Designing a nanobody against an acylphosphatase

The target is an acylphosphatase from Erysipelotrichia, a small enzyme that hydrolyses acyl phosphates. Its sequence is: MVRKYYIFKGRVQGVGFRFTMYREATRLNLTGWVKNLYDGDVEACIQGDEQSINRLLKAMQSGHFIRIESMDVEELEVLPSESSFEMKN

The binder is a 121-residue nanobody, which starts as: QVQLVESGGGLVQAGGSLRLSCAASGFTSRIQYTYWYRQAPGKEREWVAAIDAKNGGTRYADSVKGRFTISRDNAKNTVYLQMNSLKPEDTAVYYCNVKTIDRSLGVTHYWGQGTQVTVSA

This is the structural model for those sequences.
């Protein structure tokens, strides 16, 4: 069980990124949230099994219109009470 | 206590220059990014520029590229926005936003009160 914060850079807005992540994170029993930044990046907190997080990231890179050019990653303390993955506005 | 104080706004003629400052104090969490945003009356807030606190990398909105420069003075804990070749369309309240990250608290955004920039034709 790990919690990680990401900033995704590239072709990540206007391409279904948040919905794709919401769907795949829910399927993989991951919790957290995803939100567009005004500068064109996408930020997310993703919590769960580390192998499942890696599967999520691989699935995001396979999106037809999505192109992740780079990402910043930070580790956070786990939030044990978090039970869902949310799309934030 | 965390404080962000913007300064440097004012009235300027089109084609002129201004330098905005965002002085930061009281931060205990690591600063990840500092941003400038602006908001004209009746419009949505828009992003203008960003500087990465770790590597100094900068990014700009297309509408300001080549005219505006974001920079940082670590000794003064201050981020600047140099605005050149100003246009009436640049008229807005300019806001400083600092994003911090902490292992326990997570991501936090801090906003200043804003400084008015008015560009006359």
């Amino acid at each position: 069980m790990v919690r990680k914060y990401y900033i995704f850079k590239g072709r990540v807005q206007g391409v279904g990124f948040r919905f794709t992540m919401y769907r795949e994170a829910t399927r993989l029993n991951l919790t957290g949230w995803v939100k567009n930044l005004y500068d064109g990046d996408v930020e997310a907190c993703i919590q769960g099994d580390e192998q499942s997080i890696n599967r999520l990231l691989k699935a995001m890179q396979s999106g037809h219109f999505i192109r992740i050019e780079s990402m910043d990653v930070e580790e956070l303390e786990v939030l044990p009470s978090e039970s869902s993955f949310e799309m934030k506005n | 206590q965390v404080q962000l104080v913007e300064s440097g706004g004012g009235l300027v003629q089109a084609g002129g220059s201004l330098r905005l400052s965002c002085a930061a104090s009281g931060f205990t969490s690591r600063i990840q990014y500092t941003y400038w945003y602006r908001q004209a009356p009746g419009k949505e807030r828009e992003w203008v520029a960003a500087i990465d606190a770790k590597n100094g990398g900068t990014r700009y909105a297309d509408s300001v590229k080549g005219r505006f420069t974001i920079s940082r003075d670590n000794a003064k804990n201050t981020v600047y926005l140099q605005m050149n070749s100003l246009k009436p369309e640049d008229t807005a309240v300019y806001y400083c936003n600092v994003k911090t990250i902490d292992r326990s608290l997570g991501v936090t955004h801090y906003w200043g009160q804003g400084t008015q920039v008015t560009v006359s034709a």

The site spans target strands carrying Tyr5, Ile7, Lys9, Trp33, Leu37, Asp41, Glu43, Cys45, Asp72, Glu74 and Glu75, and loops carrying Tyr38, Asp39, Leu76 and Glu77. It mixes greasy side chains with many acidic ones. Residues are numbered sequentially along each chain, without an antibody numbering scheme.

Every structure and every effect on binding here is computed, a judgement of a predicted interface rather than a measurement. Each candidate is made from the parent, the best design so far, and compared with it.

1. How does Ser104→Ala alter the way the binder recognises the target? Predicted recognition is about the same, so the parent stays. Ser104, in the binder's CDR3 loop, hydrogen-bonds to the target's Glu77, while alanine has no hydroxyl and only grazes it. That bond seems to be worth little, perhaps because water can replace it.

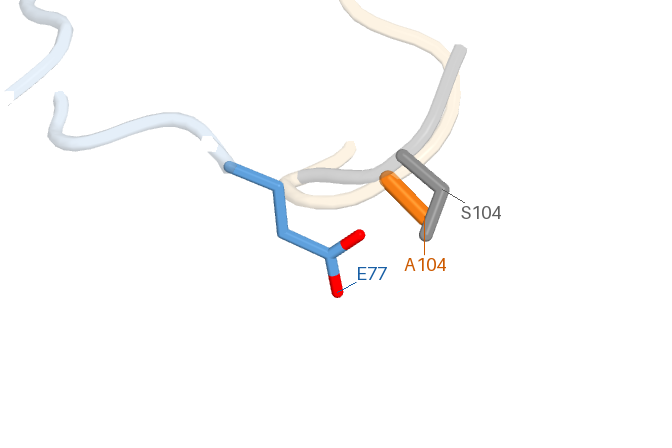
Ser104→Ala beside Glu77, with the old side chain gray, the new one orange and target residues blue. Here and below, any dashes link polar atoms that lie close in one sampled model; some don't hold up in repeat predictions, and the text doesn't count them.

2. Is Tyr35→Trp likely to improve, impair or maintain binding? It is predicted to impair it, and is dropped. Tyr35 in CDR1 just brushes the target's Asp39, whereas tryptophan rests against the target's Leu37. The added contact brings no benefit, possibly because the double ring is the wrong shape for this spot.

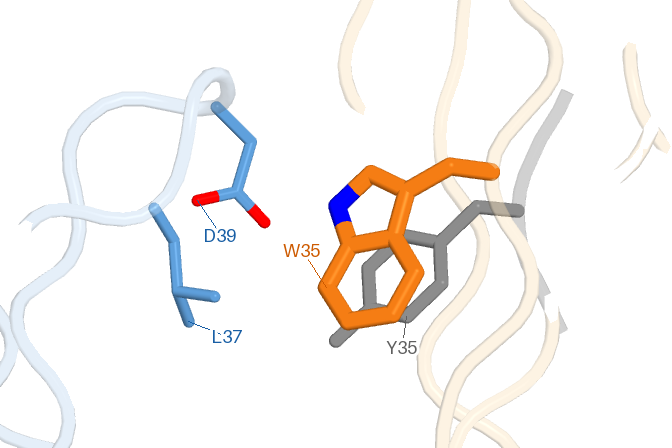
Tyr35→Trp with the target's Leu37 and Asp39.

3. Does Arg30→Asn + Tyr33→Phe + Asp102→Glu make the binder less effective? Yes, far less in the prediction, and the parent stands. In the parent's CDR1, Arg30 forms a salt bridge with the target's Glu74, and Tyr33 lies against its Ile7 and hydrogen-bonds to its Lys9 and Asp72. Asp102 in CDR3 only skims the target's Leu76. The mutations remove the positive charge and the hydroxyl, and no reliable pose emerges, but the blame cannot be divided among them.

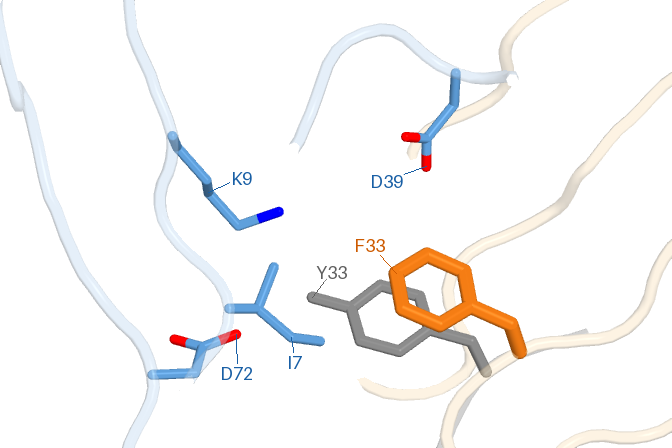
Tyr33→Phe with the target's Ile7, Lys9, Asp39 and Asp72.

4. Does the Tyr33→His variant hold the target more tightly? Seemingly not; its predicted grip is similar, and tyrosine stays. Histidine loses the hydrogen bonds to the target's Lys9 and Asp72 and hardly reaches its Ile7. The binder's Gln32 gains a hydrogen bond to the target's Tyr5, which may compensate.

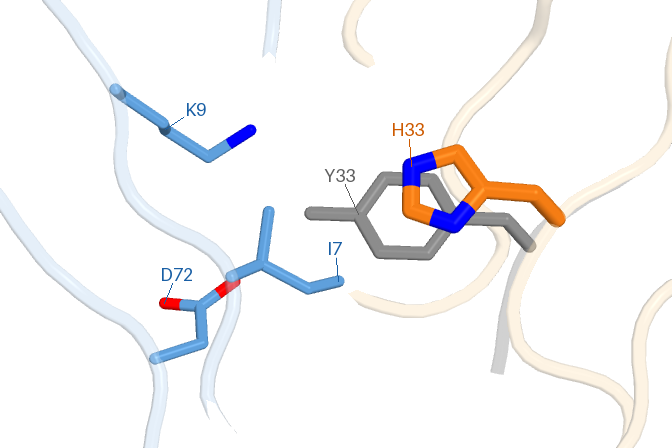
Tyr33→His with the target's Ile7, Lys9 and Asp72.

5. What does Tyr35→His do to recognition? Computed recognition worsens, and the mutation is discarded. The parent's tyrosine has only a glancing contact with the target's Asp39, yet with histidine the binder cannot be placed with confidence. So light a contact does not explain the loss; the tyrosine ring may help support the binder's own surface.

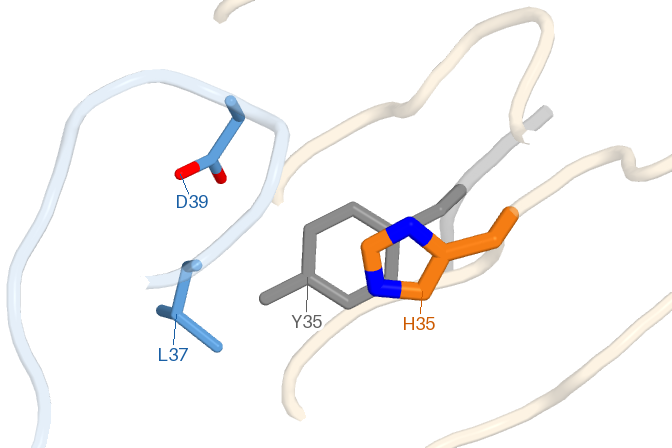
Tyr35→His with the target's Leu37 and Asp39.

6. Should Arg30→Tyr strengthen, weaken or preserve binding? It is expected to weaken it, so arginine remains. Tyrosine cannot reproduce the salt bridge from the binder's Arg30 to the target's Glu74, and the pose becomes uncertain. This suggests that the charge pair helps anchor CDR1.

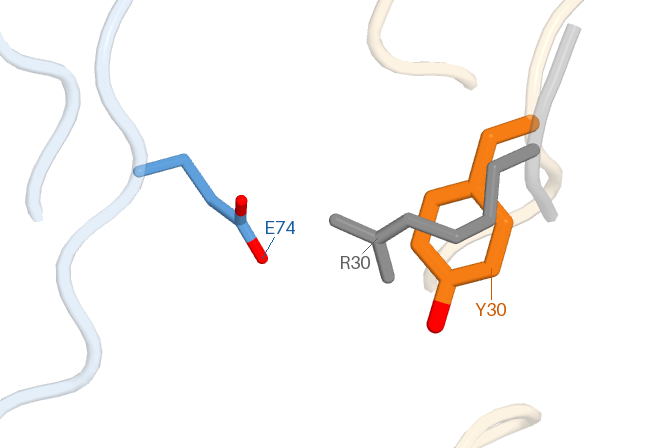
Arg30→Tyr beside the target's Glu74.

7. Does Arg103→Tyr render the binder less effective? No, it is predicted to be more effective, and becomes the parent. Arg103 in CDR3 holds the target's Glu77 through a backbone-to-backbone hydrogen bond. Tyrosine keeps that bond and lays its ring along the target's Glu75, Leu76 and Glu77. Even an acidic stretch offers carbon surface, which a flat ring probably covers better than a flexible arginine.

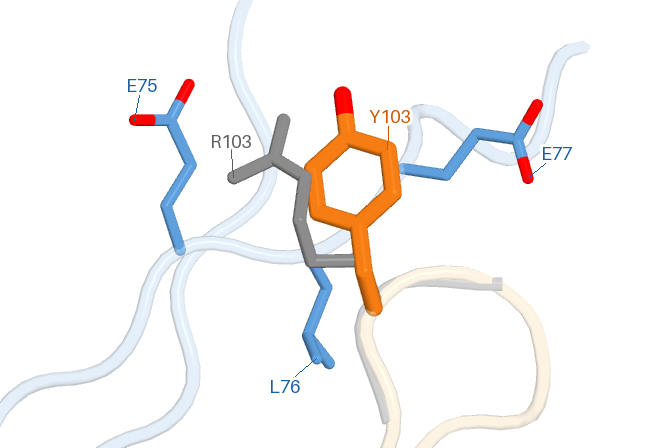
Arg103→Tyr with the target's Glu75, Leu76 and Glu77.

8. Does the Tyr103→Asp variant take a firmer hold? Apparently not; its modelled grip loosens greatly, and tyrosine is retained. No trustworthy pose is found. Aspartate removes the ring that covers the target's Glu75, Leu76 and Glu77, and would bring a negative charge near those glutamates, so lost packing and repulsion may both contribute.

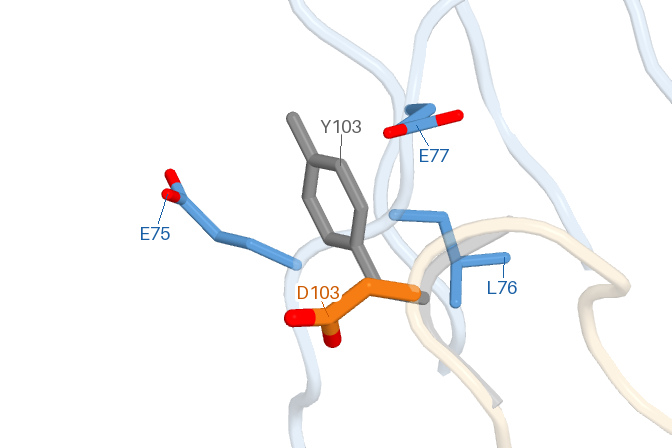
Tyr103→Asp with the target's Glu75, Leu76 and Glu77.

9. How does Tyr35→Phe affect recognition? The prediction is essentially unchanged, as is the parent. The faint contacts with the target's Leu37 and Asp39 fade. The binder's Tyr33 also loses its bond to the target's Lys9, while its Asp52 is no longer close to the target's like-charged Asp72. Since tryptophan and histidine both fare worse, the six-membered ring seems to matter more than the hydroxyl.

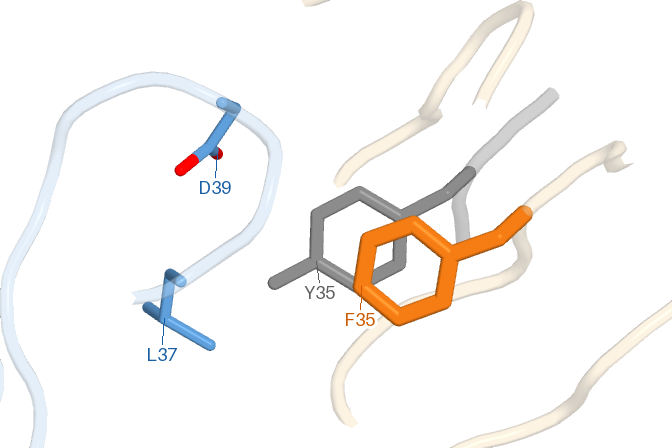
Tyr35→Phe with the target's Leu37 and Asp39.

10. Will Val107→Pro improve, impair or maintain binding? It is predicted to improve it, and is carried forward. Val107 in CDR3 sits against the target's Tyr5, and proline meets both Tyr5 and the target's Trp33. Proline rings nestle well against aromatic side chains and also restrict the backbone, which may hold the loop in a suitable shape.

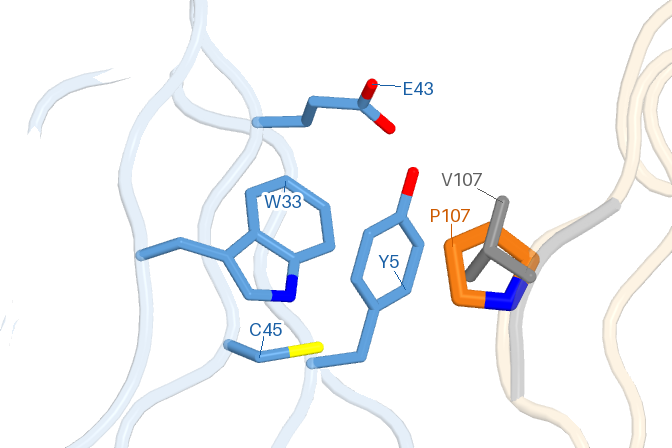
Val107→Pro with the target's Tyr5, Trp33, Glu43 and Cys45.

11. Is the binder less effective with Gln32→Leu? No, it is computed to be more effective, and this is the new parent. Gln32 in CDR1 only brushes the target's Tyr5, Ile7 and Glu74, whereas leucine settles against Tyr5. A nonpolar side chain probably suits that aromatic surface better than an amide.

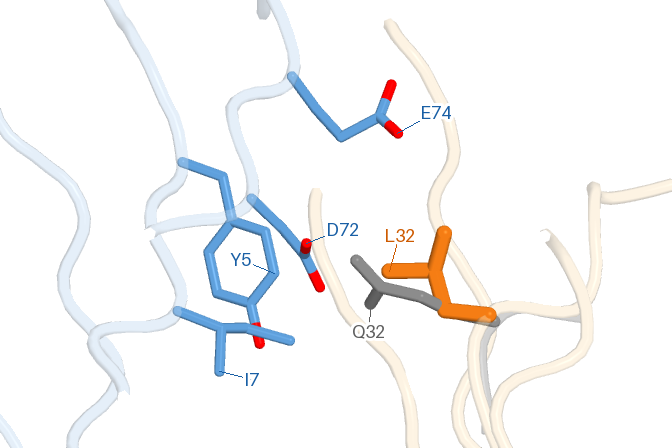
Gln32→Leu with the target's Tyr5, Ile7, Asp72 and Glu74.

12. Does the Asp52→Asn + Ser104→Ala + His109→Asp variant cling more tightly? In the prediction it does, and all three mutations are kept. Asn52 in CDR2 removes a negative charge near the target's Asp72, and Ala104 again gives up the bond to its Glu77. In CDR3, Asp109 replaces a histidine with no stable contact and lands near the target's like-charged Glu43. The binder's Lys99 gains contact with the target's Leu37 but loses a hydrogen bond to its Tyr5. Relief of repulsion at position 52 is a plausible cause, but no candidate tests it alone.

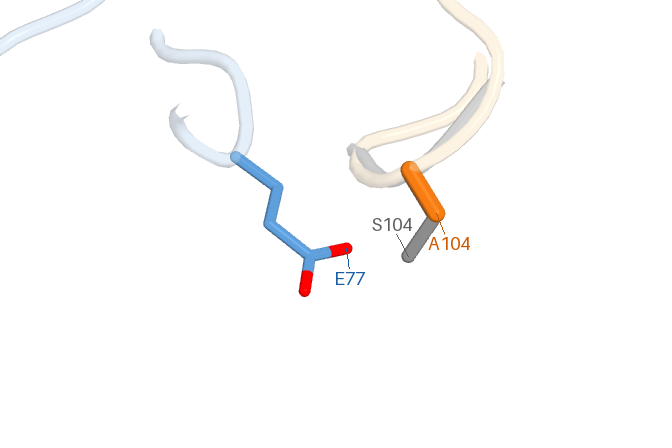
Ser104→Ala beside the target's Glu77.

13. How does Ile101→Val change recognition? Modelled recognition stays about level, and isoleucine is kept. Ile101 in CDR3 touches the target's Tyr5, Glu74 and Leu76, while the shorter valine retains only Glu74. The contacts do not explain why this costs so little.

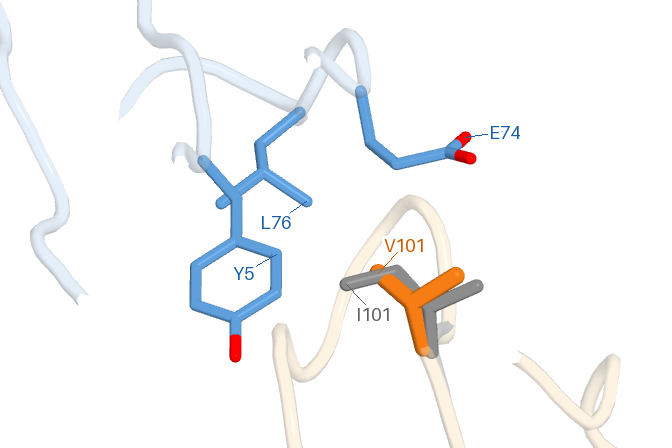
Ile101→Val with the target's Tyr5, Glu74 and Leu76.

14. Would Lys99→Asn + Ile101→Arg + Ala104→His help, harm or maintain binding? Great harm is predicted, with no dependable pose, so the parent stands. All three lie in CDR3. Asparagine cannot keep Lys99's salt bridge to the target's Glu43, arginine puts a charge where Ile101 meets the target's Tyr5 and Leu76, and histidine adds bulk beside its Glu77. Any of these could contribute.

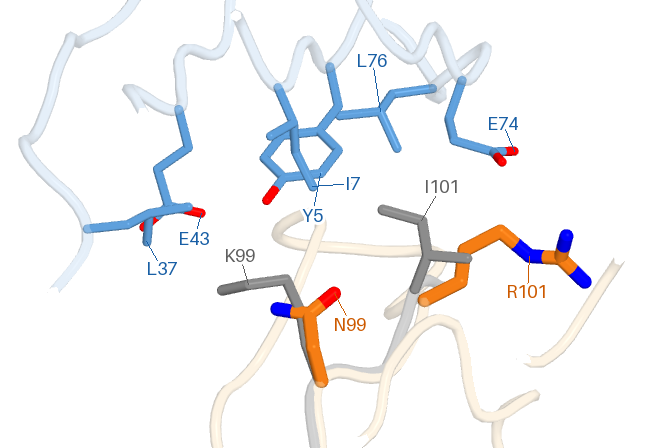
Ile101→Arg and Lys99→Asn, laid onto the parent's pose, with the target's Tyr5, Leu37, Glu43, Glu74 and Leu76.

15. Does Pro107→Asn leave the binder less effective? Yes, it is expected to be much less effective, and is rejected. Asparagine loses proline's contacts with the target's Tyr5 and Trp33, and the pose shifts. The binder's Tyr103 now meets the target's Trp33 and Glu43, while its Ile101 leaves Tyr5. A polar, less constrained residue seems unable to keep the loop seated.

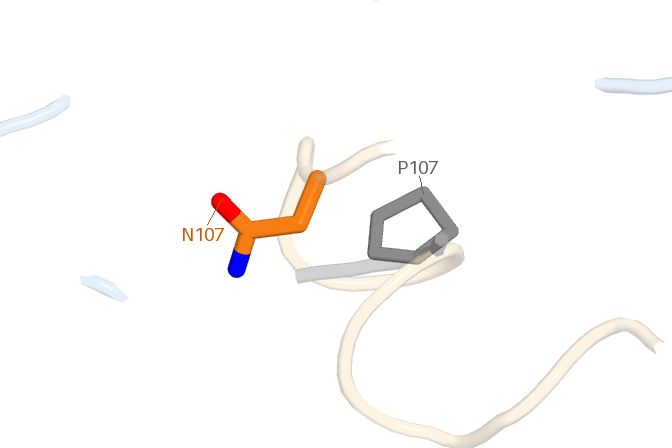
Pro107→Asn, with the parent laid onto the new pose and no target residue close enough to draw.

16. Does the Pro107→Met variant grip more tightly? Seemingly not; its predicted hold loosens, and proline stays. Methionine still lies against the target's Tyr5 and Trp33, although the binder's Lys99 loses touch with the target's Leu37. Reaching the same aromatic residues is apparently not enough, which points to proline's compact, rigid shape.

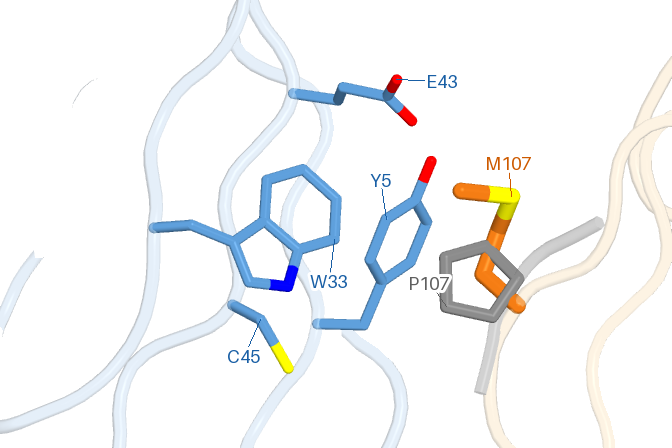
Pro107→Met with the target's Tyr5, Trp33, Glu43 and Cys45.

17. What happens to recognition with Leu32→Met? It is predicted to stay much the same, so leucine remains. In the current parent, Leu32 rests against the target's Tyr5 and Glu74, and methionine does likewise. This position seems to need nonpolar bulk more than one exact shape.

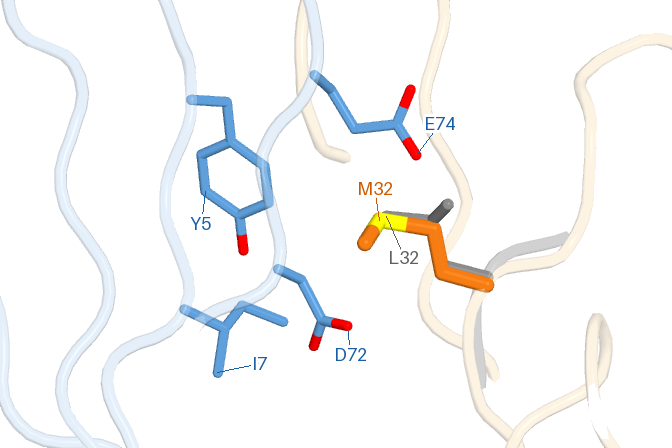
Leu32→Met with the target's Tyr5, Ile7, Asp72 and Glu74.

18. Is Arg59→Tyr likely to improve, impair or maintain binding? It is computed to maintain it, and is not adopted. Arg59 in CDR2 forms salt bridges with the target's Asp39 and Asp41 but sits near its positive Lys9. Tyrosine gives up both attraction and repulsion and leans on Asp39, while the binder's Tyr33 trades the target's Ile7 and Lys9 for its Leu37 and Asp39. These exchanges may roughly cancel.

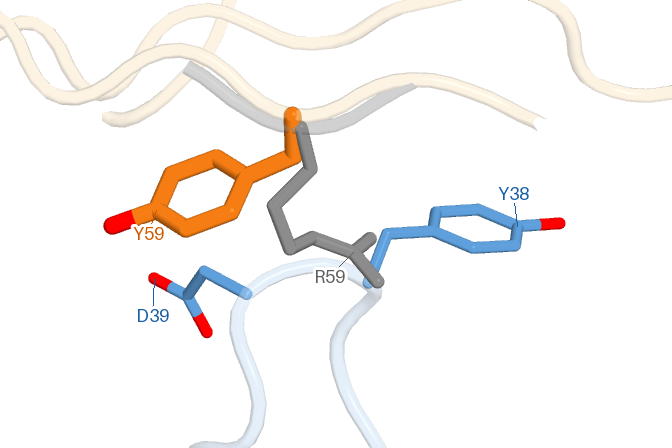
Arg59→Tyr, with the parent laid onto the new pose, near the target's Tyr38 and Asp39.

The best design overall is candidate 12, which carries Gln32→Leu + Asp52→Asn + Arg103→Tyr + Ser104→Ala + Val107→Pro + His109→Asp. Its interface is predicted with confidence and ranks far above that of the starting design. Its sequence is: QVQLVESGGGLVQAGGSLRLSCAASGFTSRILYTYWYRQAPGKEREWVAAINAKNGGTRYADSVKGRFTISRDNAKNTVYLQMNSLKPEDTAVYYCNVKTIDYALGPTDYWGQGTQVTVSA

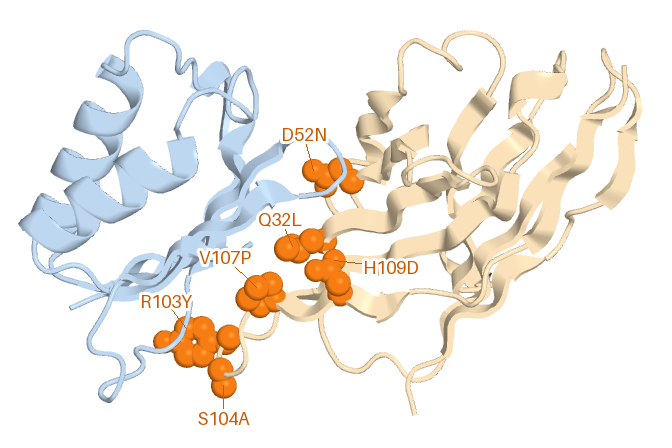
The final complex, with the target pale blue, the binder pale orange and the side chains that differ from the start as orange spheres.

What does this target want from a binder? The predictions favor nonpolar cover for its Tyr5 and Trp33, supplied by leucine or methionine at binder position 32, isoleucine or valine at 101, and proline at 107. They favor tyrosine at binder position 103, lying along the target's Glu75 to Glu77 with the backbone hydrogen bond intact, and tyrosine or phenylalanine at 35.

Around this core, they favor keeping the binder's Arg30 opposite the target's Glu74. The binder's Lys99 pairs with the target's Glu43, and its Asn52 removes an acid near the target's Asp72, though neither position is tested alone. The binder's framework residues Tyr37, Trp47 and Trp111 line the target's Tyr38 and Asp39, also untested. The hydrogen bonds from binder positions 33 and 104 and the salt bridges from 59 appear replaceable. The predictions disfavor tyrosine at 30, tryptophan or histidine at 35, an acid at 103, and a polar or long, flexible side chain in place of proline at 107.